Client: How does a binder grip a site made mostly of loops, where acidic and basic side chains mingle with aromatic rings? My target is the DUF2742 domain-containing protein from Nocardioides bruguierae.

Target sequence: MTNRTETERHSSLPAGGPGTPDEDDEVVVGPLRLRALRHAGPFWDGEGHLSDDVDVLRAWLGASRGLIEDALAWARAYQDLADDPGPAWRRRHWDQQQVLLRRLADEVSPGIEVEPALDEPPATPW

Starting 65-residue minibinder: PPPPMAYILYDPRRNAWVAFSMEDLRRVLRDDLGIDVEVAEIEAWAARNGYGLEPQPYVRRARRQ

The predicted pose of the binder on its target:
Amino acid sequence: MTNRTETERHSSLPAGGPGTPDEDDEVVVGPLRLRALRHAGPFWDGEGHLSDDVDVLRAWLGASRGLIEDALAWARAYQDLADDPGPAWRRRHWDQQQVLLRRLADEVSPGIEVEPALDEPPATPW
Amino acid sequence: PPPPMAYILYDPRRNAWVAFSMEDLRRVLRDDLGIDVEVAEIEAWAARNGYGLEPQPYVRRARRQ
């Protein structure tokens, strides 16, 4: 069984071996942002898009599955629109984004900065 | 070689599209917005028409796995 044998295999070859050269690399670089986009998921940092995989995002962010799923659903609600949603829908969707940002700031691992929630949409989103 | 780039286009009503090359962005403009602009002119066109264009370095996350 266990490659058992591998022992020698097994236990004779430490998994890590030399060359864990990127121990200090950060997974999230710069502020975590939520973006409502037509052609990509919502989780971004200073180096671009993170992932749409819930398990990967849980590991990277330390946030609960429920929060991650809510953020993904928030983004999908925008992506599923056929046309311009109108200002009332856009404001409600933006308000939901701010709630998600506050939840993220409470849940993410220490050292991850989340873009701050705001009271009013900025004049430009960029 | 230059790093891969994503491009986020915002219209004046805060809709947003993402493309992963300027040629893809030209196709997004044409296909989704009905706007025919050459790649070299997209930045100037966006500024003139109240669109935002946000280029973003795009790093594959392989190193983080």

Consultant: It must satisfy charges and exposed backbone while covering nonpolar patches. The structures here are computed, not measured, so every effect on binding is a prediction.

Client: What does A16L do in the first trial?

Consultant: It is predicted to be harmful. Binder Ala16, in the second strand, hydrogen-bonds through its backbone to the target's Arg38 backbone and to Tyr78. Leucine yields no reliable bound structure, perhaps because such a close approach leaves little room for a side chain.

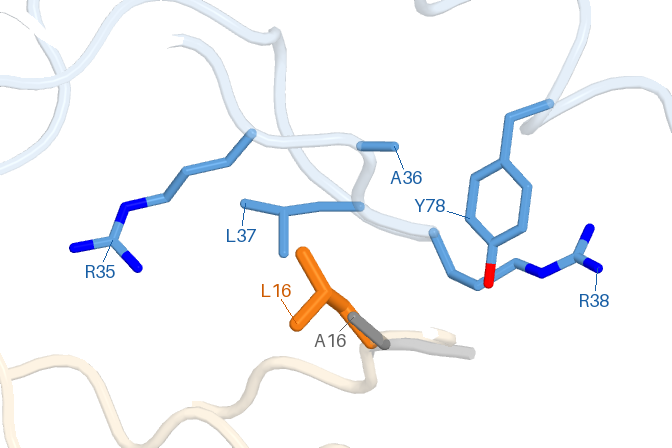
A16L, overlaid on the earlier pose near Leu37, Arg38 and Tyr78, with the old side chain gray, the new one orange and target residues blue. Throughout, dashed lines are the polar contacts of just the one model drawn; a bond that most other predictions lack is treated as absent in the text.

Client: And A16V/V18T?

Consultant: The predicted effect is negative, with no dependable pose. Binder Val18 normally rests against the target's Leu37, His39, Ala40 and Trp44. Threonine would bring a hydroxyl into that largely nonpolar patch, while valine could crowd position 16. Either might be responsible.

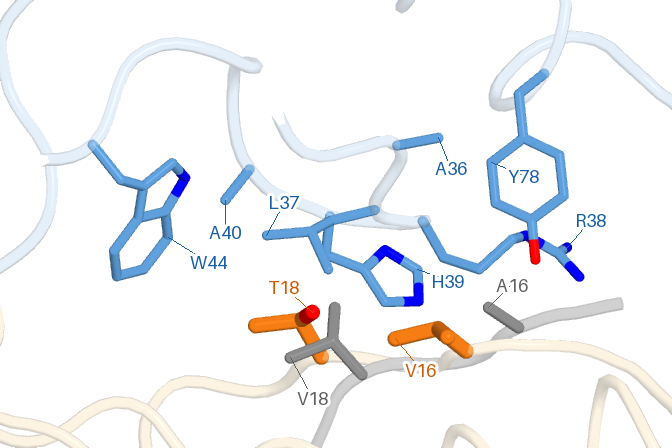
A16V/V18T with target Leu37, Arg38, His39, Trp44 and Tyr78.

Client: What about R14T/R64Y?

Consultant: This pair is predicted to be harmful. Binder Arg14 hydrogen-bonds to the backbone of target Pro122 and Ala123 and leans on Pro125, whereas Arg64, in the binder's tail, only grazes target Leu50 and Trp60. The variant's placement is uncertain, so I cannot blame either mutation.

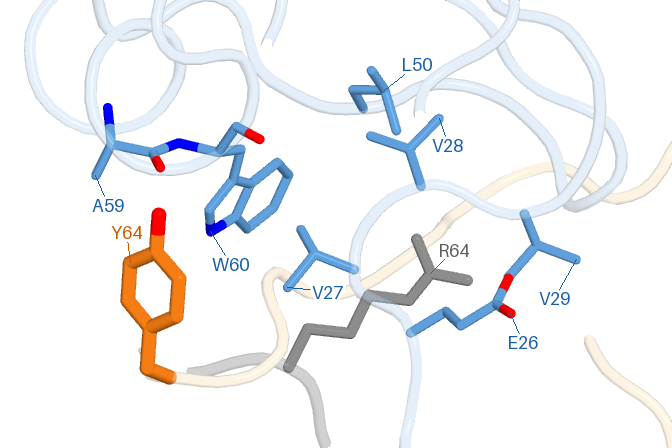
R64Y, overlaid on the earlier pose near target Val27, Leu50 and Trp60.

Client: How does P57A fare?

Consultant: Its predicted effect is negative, leaving no trustworthy complex. Binder Pro57, in the third strand, scarcely reaches target Glu47 and Gly48, so contacts explain little. Its ring may hold the backbone in a useful shape.

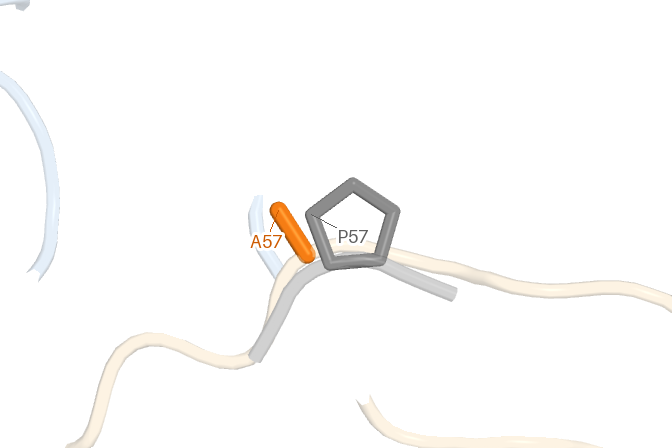
P57A, with no target residue close enough to be drawn.

Client: What happens with A16V/V59E?

Consultant: The combination is predicted to be harmful, again without a credible pose. Binder Val59, in a loop, pairs its backbone with target Glu47 and lies against that residue, so glutamate could cause charge repulsion. Crowding at position 16 is also plausible, although valine there is not tested alone.

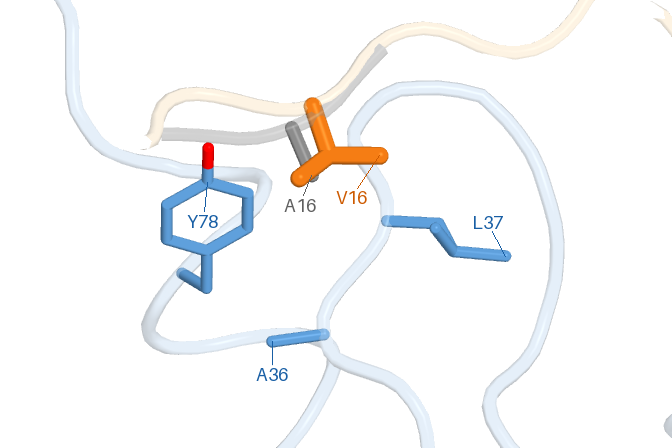
A16V with target Ala36, Leu37 and Tyr78.

Client: And R13H/R14Q?

Consultant: They are predicted to be harmless, with no clear gain. The binder's loop residue Arg13 forms a salt bridge with target Asp84 but sits near the like-charged Arg90. Histidine drops both interactions, and its backbone hydrogen-bonds to Arg90. Gln14 keeps the Pro125 contact without arginine's hydrogen bonds. Lost attraction and relieved repulsion may roughly cancel.

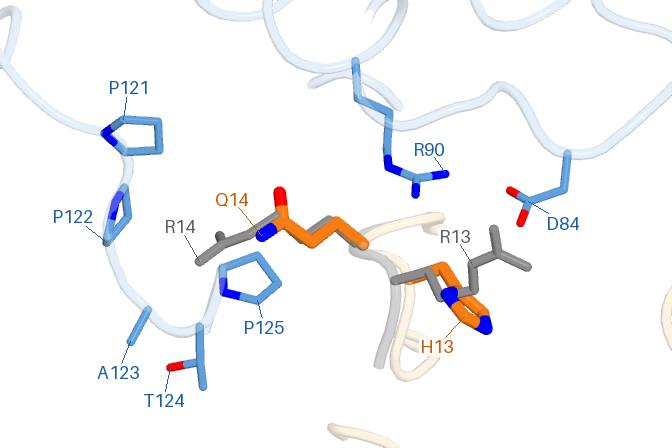
R13H/R14Q with target Asp84, Arg90, Pro122, Ala123 and Pro125.

Client: What does Q56E do?

Consultant: The predicted effect is neutral. Gln56, in the binder's third strand, hydrogen-bonds to target Arg35 and the Asp45 backbone, and lies on Trp44. Glutamate trades these for a salt bridge with Arg35. Meanwhile, binder Glu54 loses its own bridge to Arg35 and settles against target Trp126, so the charge pair seems merely to move.

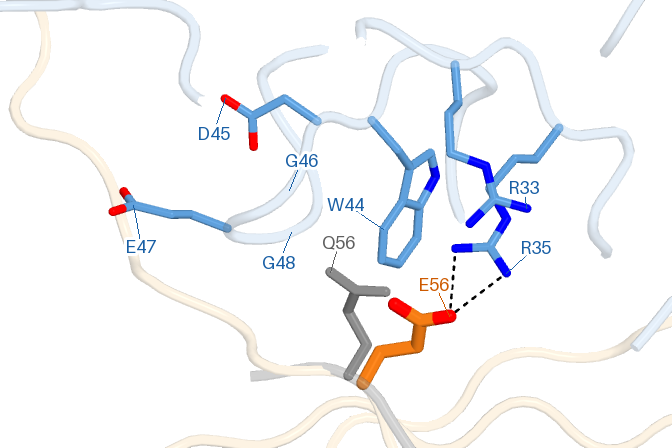
Q56E with target Arg33, Arg35, Trp44 and Asp45.

Client: How about V18T/Y51W?

Consultant: Together they are predicted to be harmful, and no convincing pose emerges. Binder Tyr51, in a loop, only brushes target Trp126. Both variants with Thr18 fare poorly, consistent with a hydroxyl being unwelcome near target Leu37 and Trp44, but each carries another mutation.

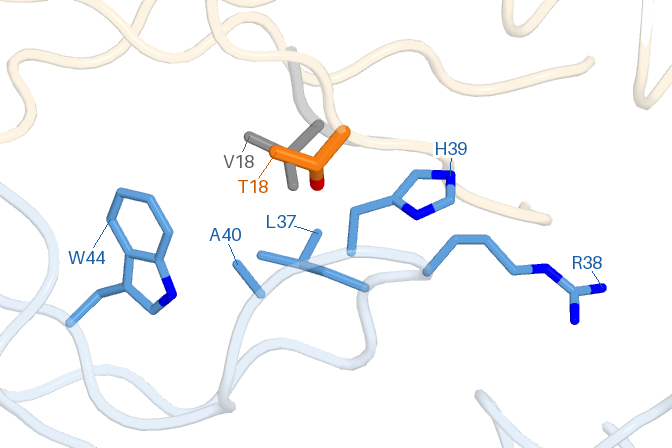
V18T with target Leu37, His39, Ala40 and Trp44.

Client: And I8V/G52M?

Consultant: The predicted effect is positive, and this becomes the current lead. In the binder's first strand, shortening Ile8 to valine loosens contact with target Arg35 and Leu37. In the third, Met52 lies against target Trp126, which glycine hardly reached. Binder Val18 also loses contact with target His39. Methionine's flexible, nonpolar chain suits an indole ring, though neither mutation can take sole credit.

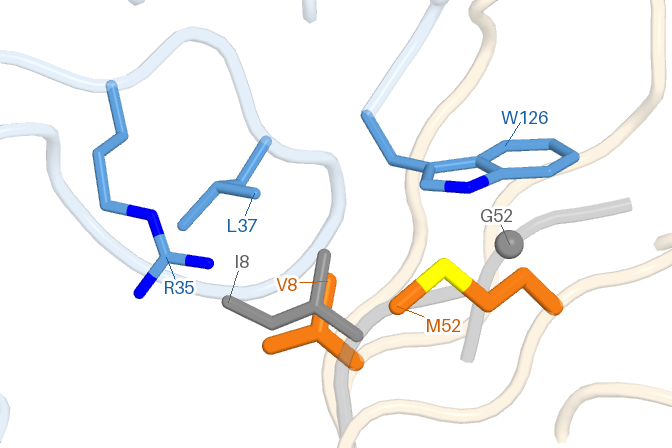
I8V/G52M with target Arg35, Leu37 and Trp126.

Client: What does V18A do to that design?

Consultant: It is predicted to be helpful and joins the current lead. Alanine keeps the backbone hydrogen bond to target Arg38 while giving up valine's packing on Leu37, Ala40 and Trp44. Binder Val8 now meets Leu37, and binder Arg61 loses its salt bridge to target Glu47. Contacts alone don't explain the gain, but a smaller nonpolar side chain may let the strand seat more comfortably.

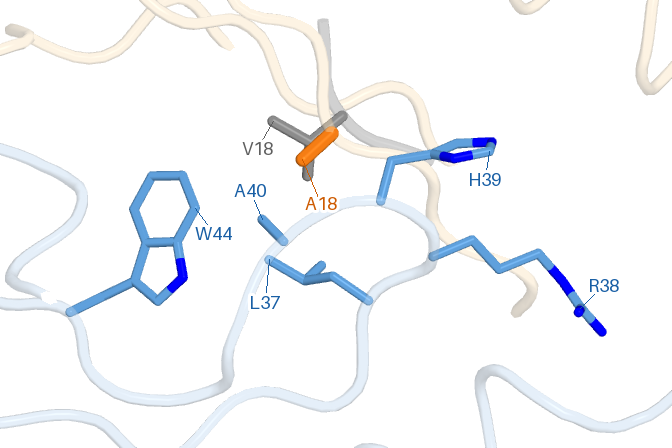
V18A with target Leu37, Arg38, Ala40 and Trp44.

Client: What about Y58N?

Consultant: The predicted effect is strongly positive, so it is carried forward. In the current lead, the binder's loop residue Tyr58 makes only glancing contact with target Glu47. Asparagine instead hydrogen-bonds to the backbone of target His49. Binder Arg60 also pairs its backbone with Glu47, and binder Phe20 gains contact with target Trp44. A short amide probably suits this exposed backbone better than a bulky ring, drawing the loops together.

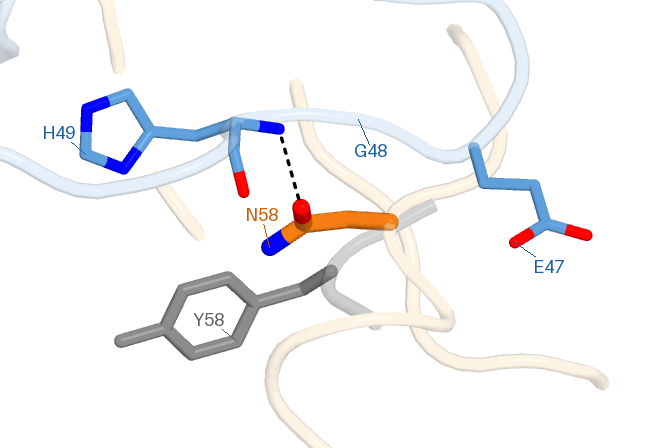
Y58N with target Glu47, Gly48 and His49.

Client: How does F20Y/R63L compare?

Consultant: It is predicted to be harmless, but the current lead stays. The binder's loop residue Phe20 rests on target Ala40 and Trp44, which tyrosine only skims. Binder Ala18 and Val59 also lose packing on target Leu37 and Glu47, respectively. Neither residue at position 63 contacts the target consistently. These losses apparently cost little.

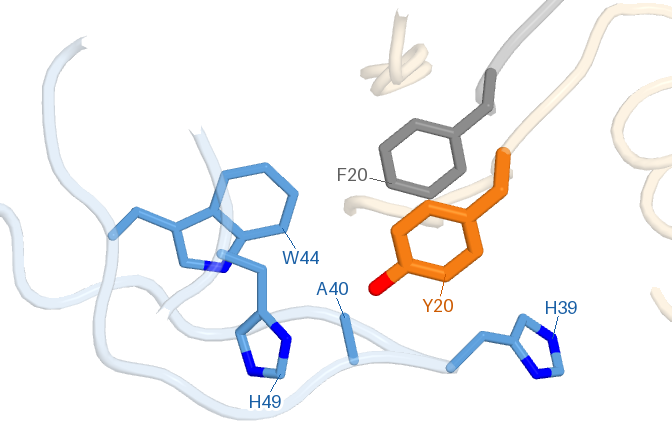
F20Y with target His39, Ala40, Trp44 and His49.

Client: And R14A/R60M?

Consultant: This pair is predicted to be helpful and enters the current lead. Ala14 gives up arginine's hold on the target stretch from Pro122 to Pro125. Binder Arg60 has salt bridges to target Glu26 and Asp45, hydrogen bonds to the Val27 and Glu47 backbones, and packing on Leu50, whereas methionine makes no lasting contact. However, binder Arg61 now bridges to Asp45 and engages Glu47. Neighboring arginines may compete for that acidic patch, though the mutations are not separated.

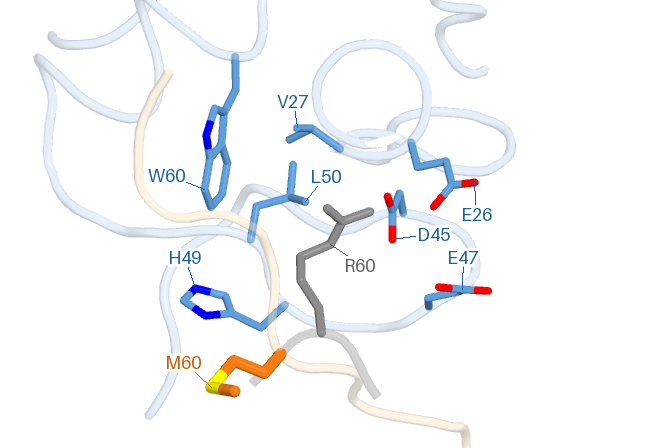
R60M with target Glu26, Asp45, Glu47 and Leu50.

Client: What does R61K change?

Consultant: The predicted effect is neutral, so arginine stays. Lysine retains the salt bridge to target Asp45, the hydrogen bond to Val27's backbone and the Trp60 contact. It loses hydrogen bonds to the Glu47 and Gly48 backbones, but adds a Glu47 salt bridge and packing on Val27 and Leu50. Either long, positive side chain seems to fit.

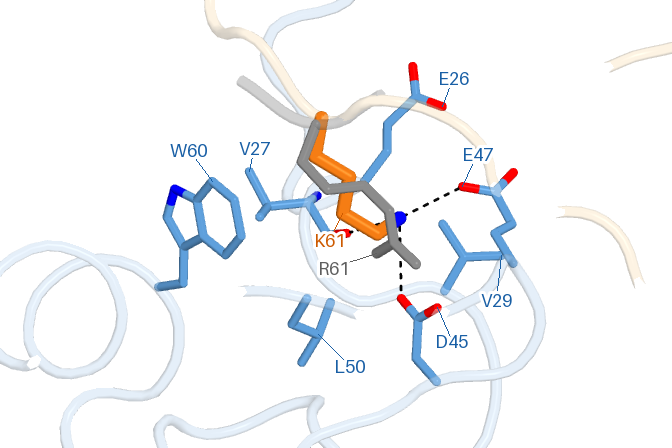
R61K, with the old binder overlaid on the new pose near target Val27, Asp45, Glu47 and Trp60.

Client: How about A14Y/E54N?

Consultant: They are predicted to be harmless, without displacing the current lead. Binder Tyr14 covers target Thr124, Pro125 and Trp126, far more than alanine reaches, and binder Arg64 meets target Trp60. However, Asn54 forfeits glutamate's salt bridge to target Arg35, and binder Asn15 loses its hydrogen bond to target Tyr78. The added packing may offset these polar losses.

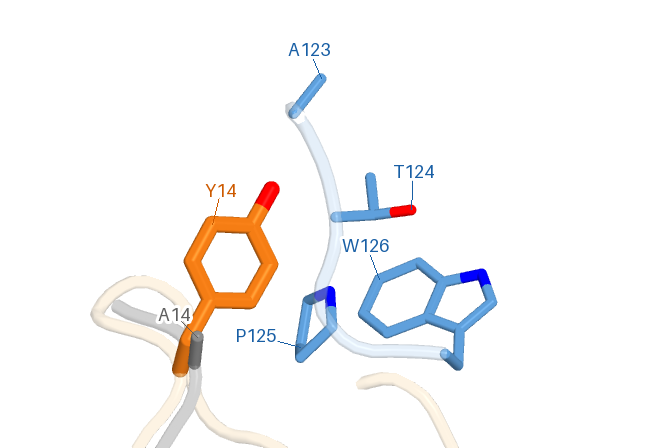
A14Y with target Thr124, Pro125 and Trp126.

Client: And Q56Y/R61G?

Consultant: The predicted effect is negative. Binder Tyr56 keeps glutamine's contacts with target Arg35 and Trp44, hydrogen-bonds to Arg33 and spreads across Gly46 to Gly48. Binder Val8 and Ala18 also reach Trp44. But Gly61 abandons arginine's whole network, while binder Asn58 and Val59 lose their hydrogen bonds to target His49 and Glu47. The loop probably loses its anchor, although tyrosine could also be displacing it.

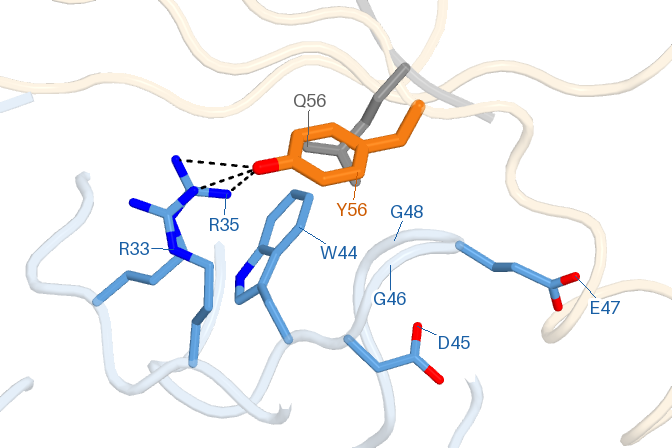
Q56Y with target Arg33, Arg35, Trp44 and Glu47.

Client: Which design comes out best overall?

Consultant: The one carrying I8V/R14A/V18A/G52M/Y58N/R60M. It is predicted to be far better than the start, with a confidently modelled interface.

Final sequence: PPPPMAYVLYDPRANAWAAFSMEDLRRVLRDDLGIDVEVAEIEAWAARNGYMLEPQPNVMRARRQ

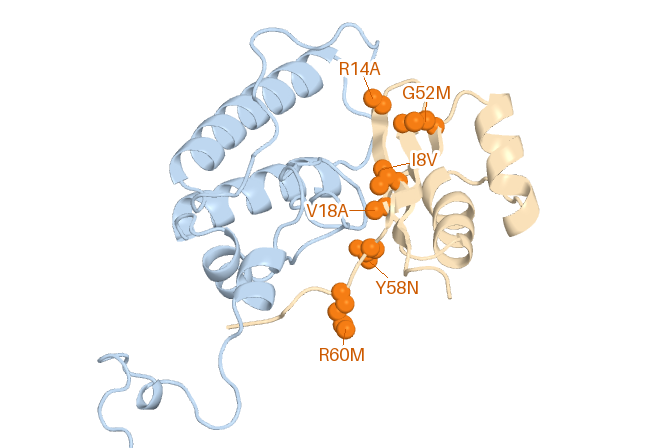
The final complex, with the target pale blue, the binder pale orange and side chains that differ from the start as orange spheres.

Client: So what does this target want from a binder?

Consultant: The predictions favor close backbone pairing in two places. Binder positions 16 and 18 lie along target Arg38 and do best as alanine, with Trp17 between them covering target Arg38 and His39. Binder Pro57 and Val59 pair with target Gly48 and Glu47, supported by a short amide at 58 reaching His49's backbone and by arginine or lysine at 61 facing Asp45.

Around these, the favored design covers target Trp44 with Ala6, Phe20 and Gln56, and meets target Arg35 with polar groups from Tyr10, Glu54 and Gln56. Position 14 accepts several kinds of side chain.

The predictions argue against bulk at 16, alanine at 57 and restoring tyrosine at 58. Less certainly, since these come from paired mutations, they disfavor threonine at 18, an acid at 59 and glycine at 61.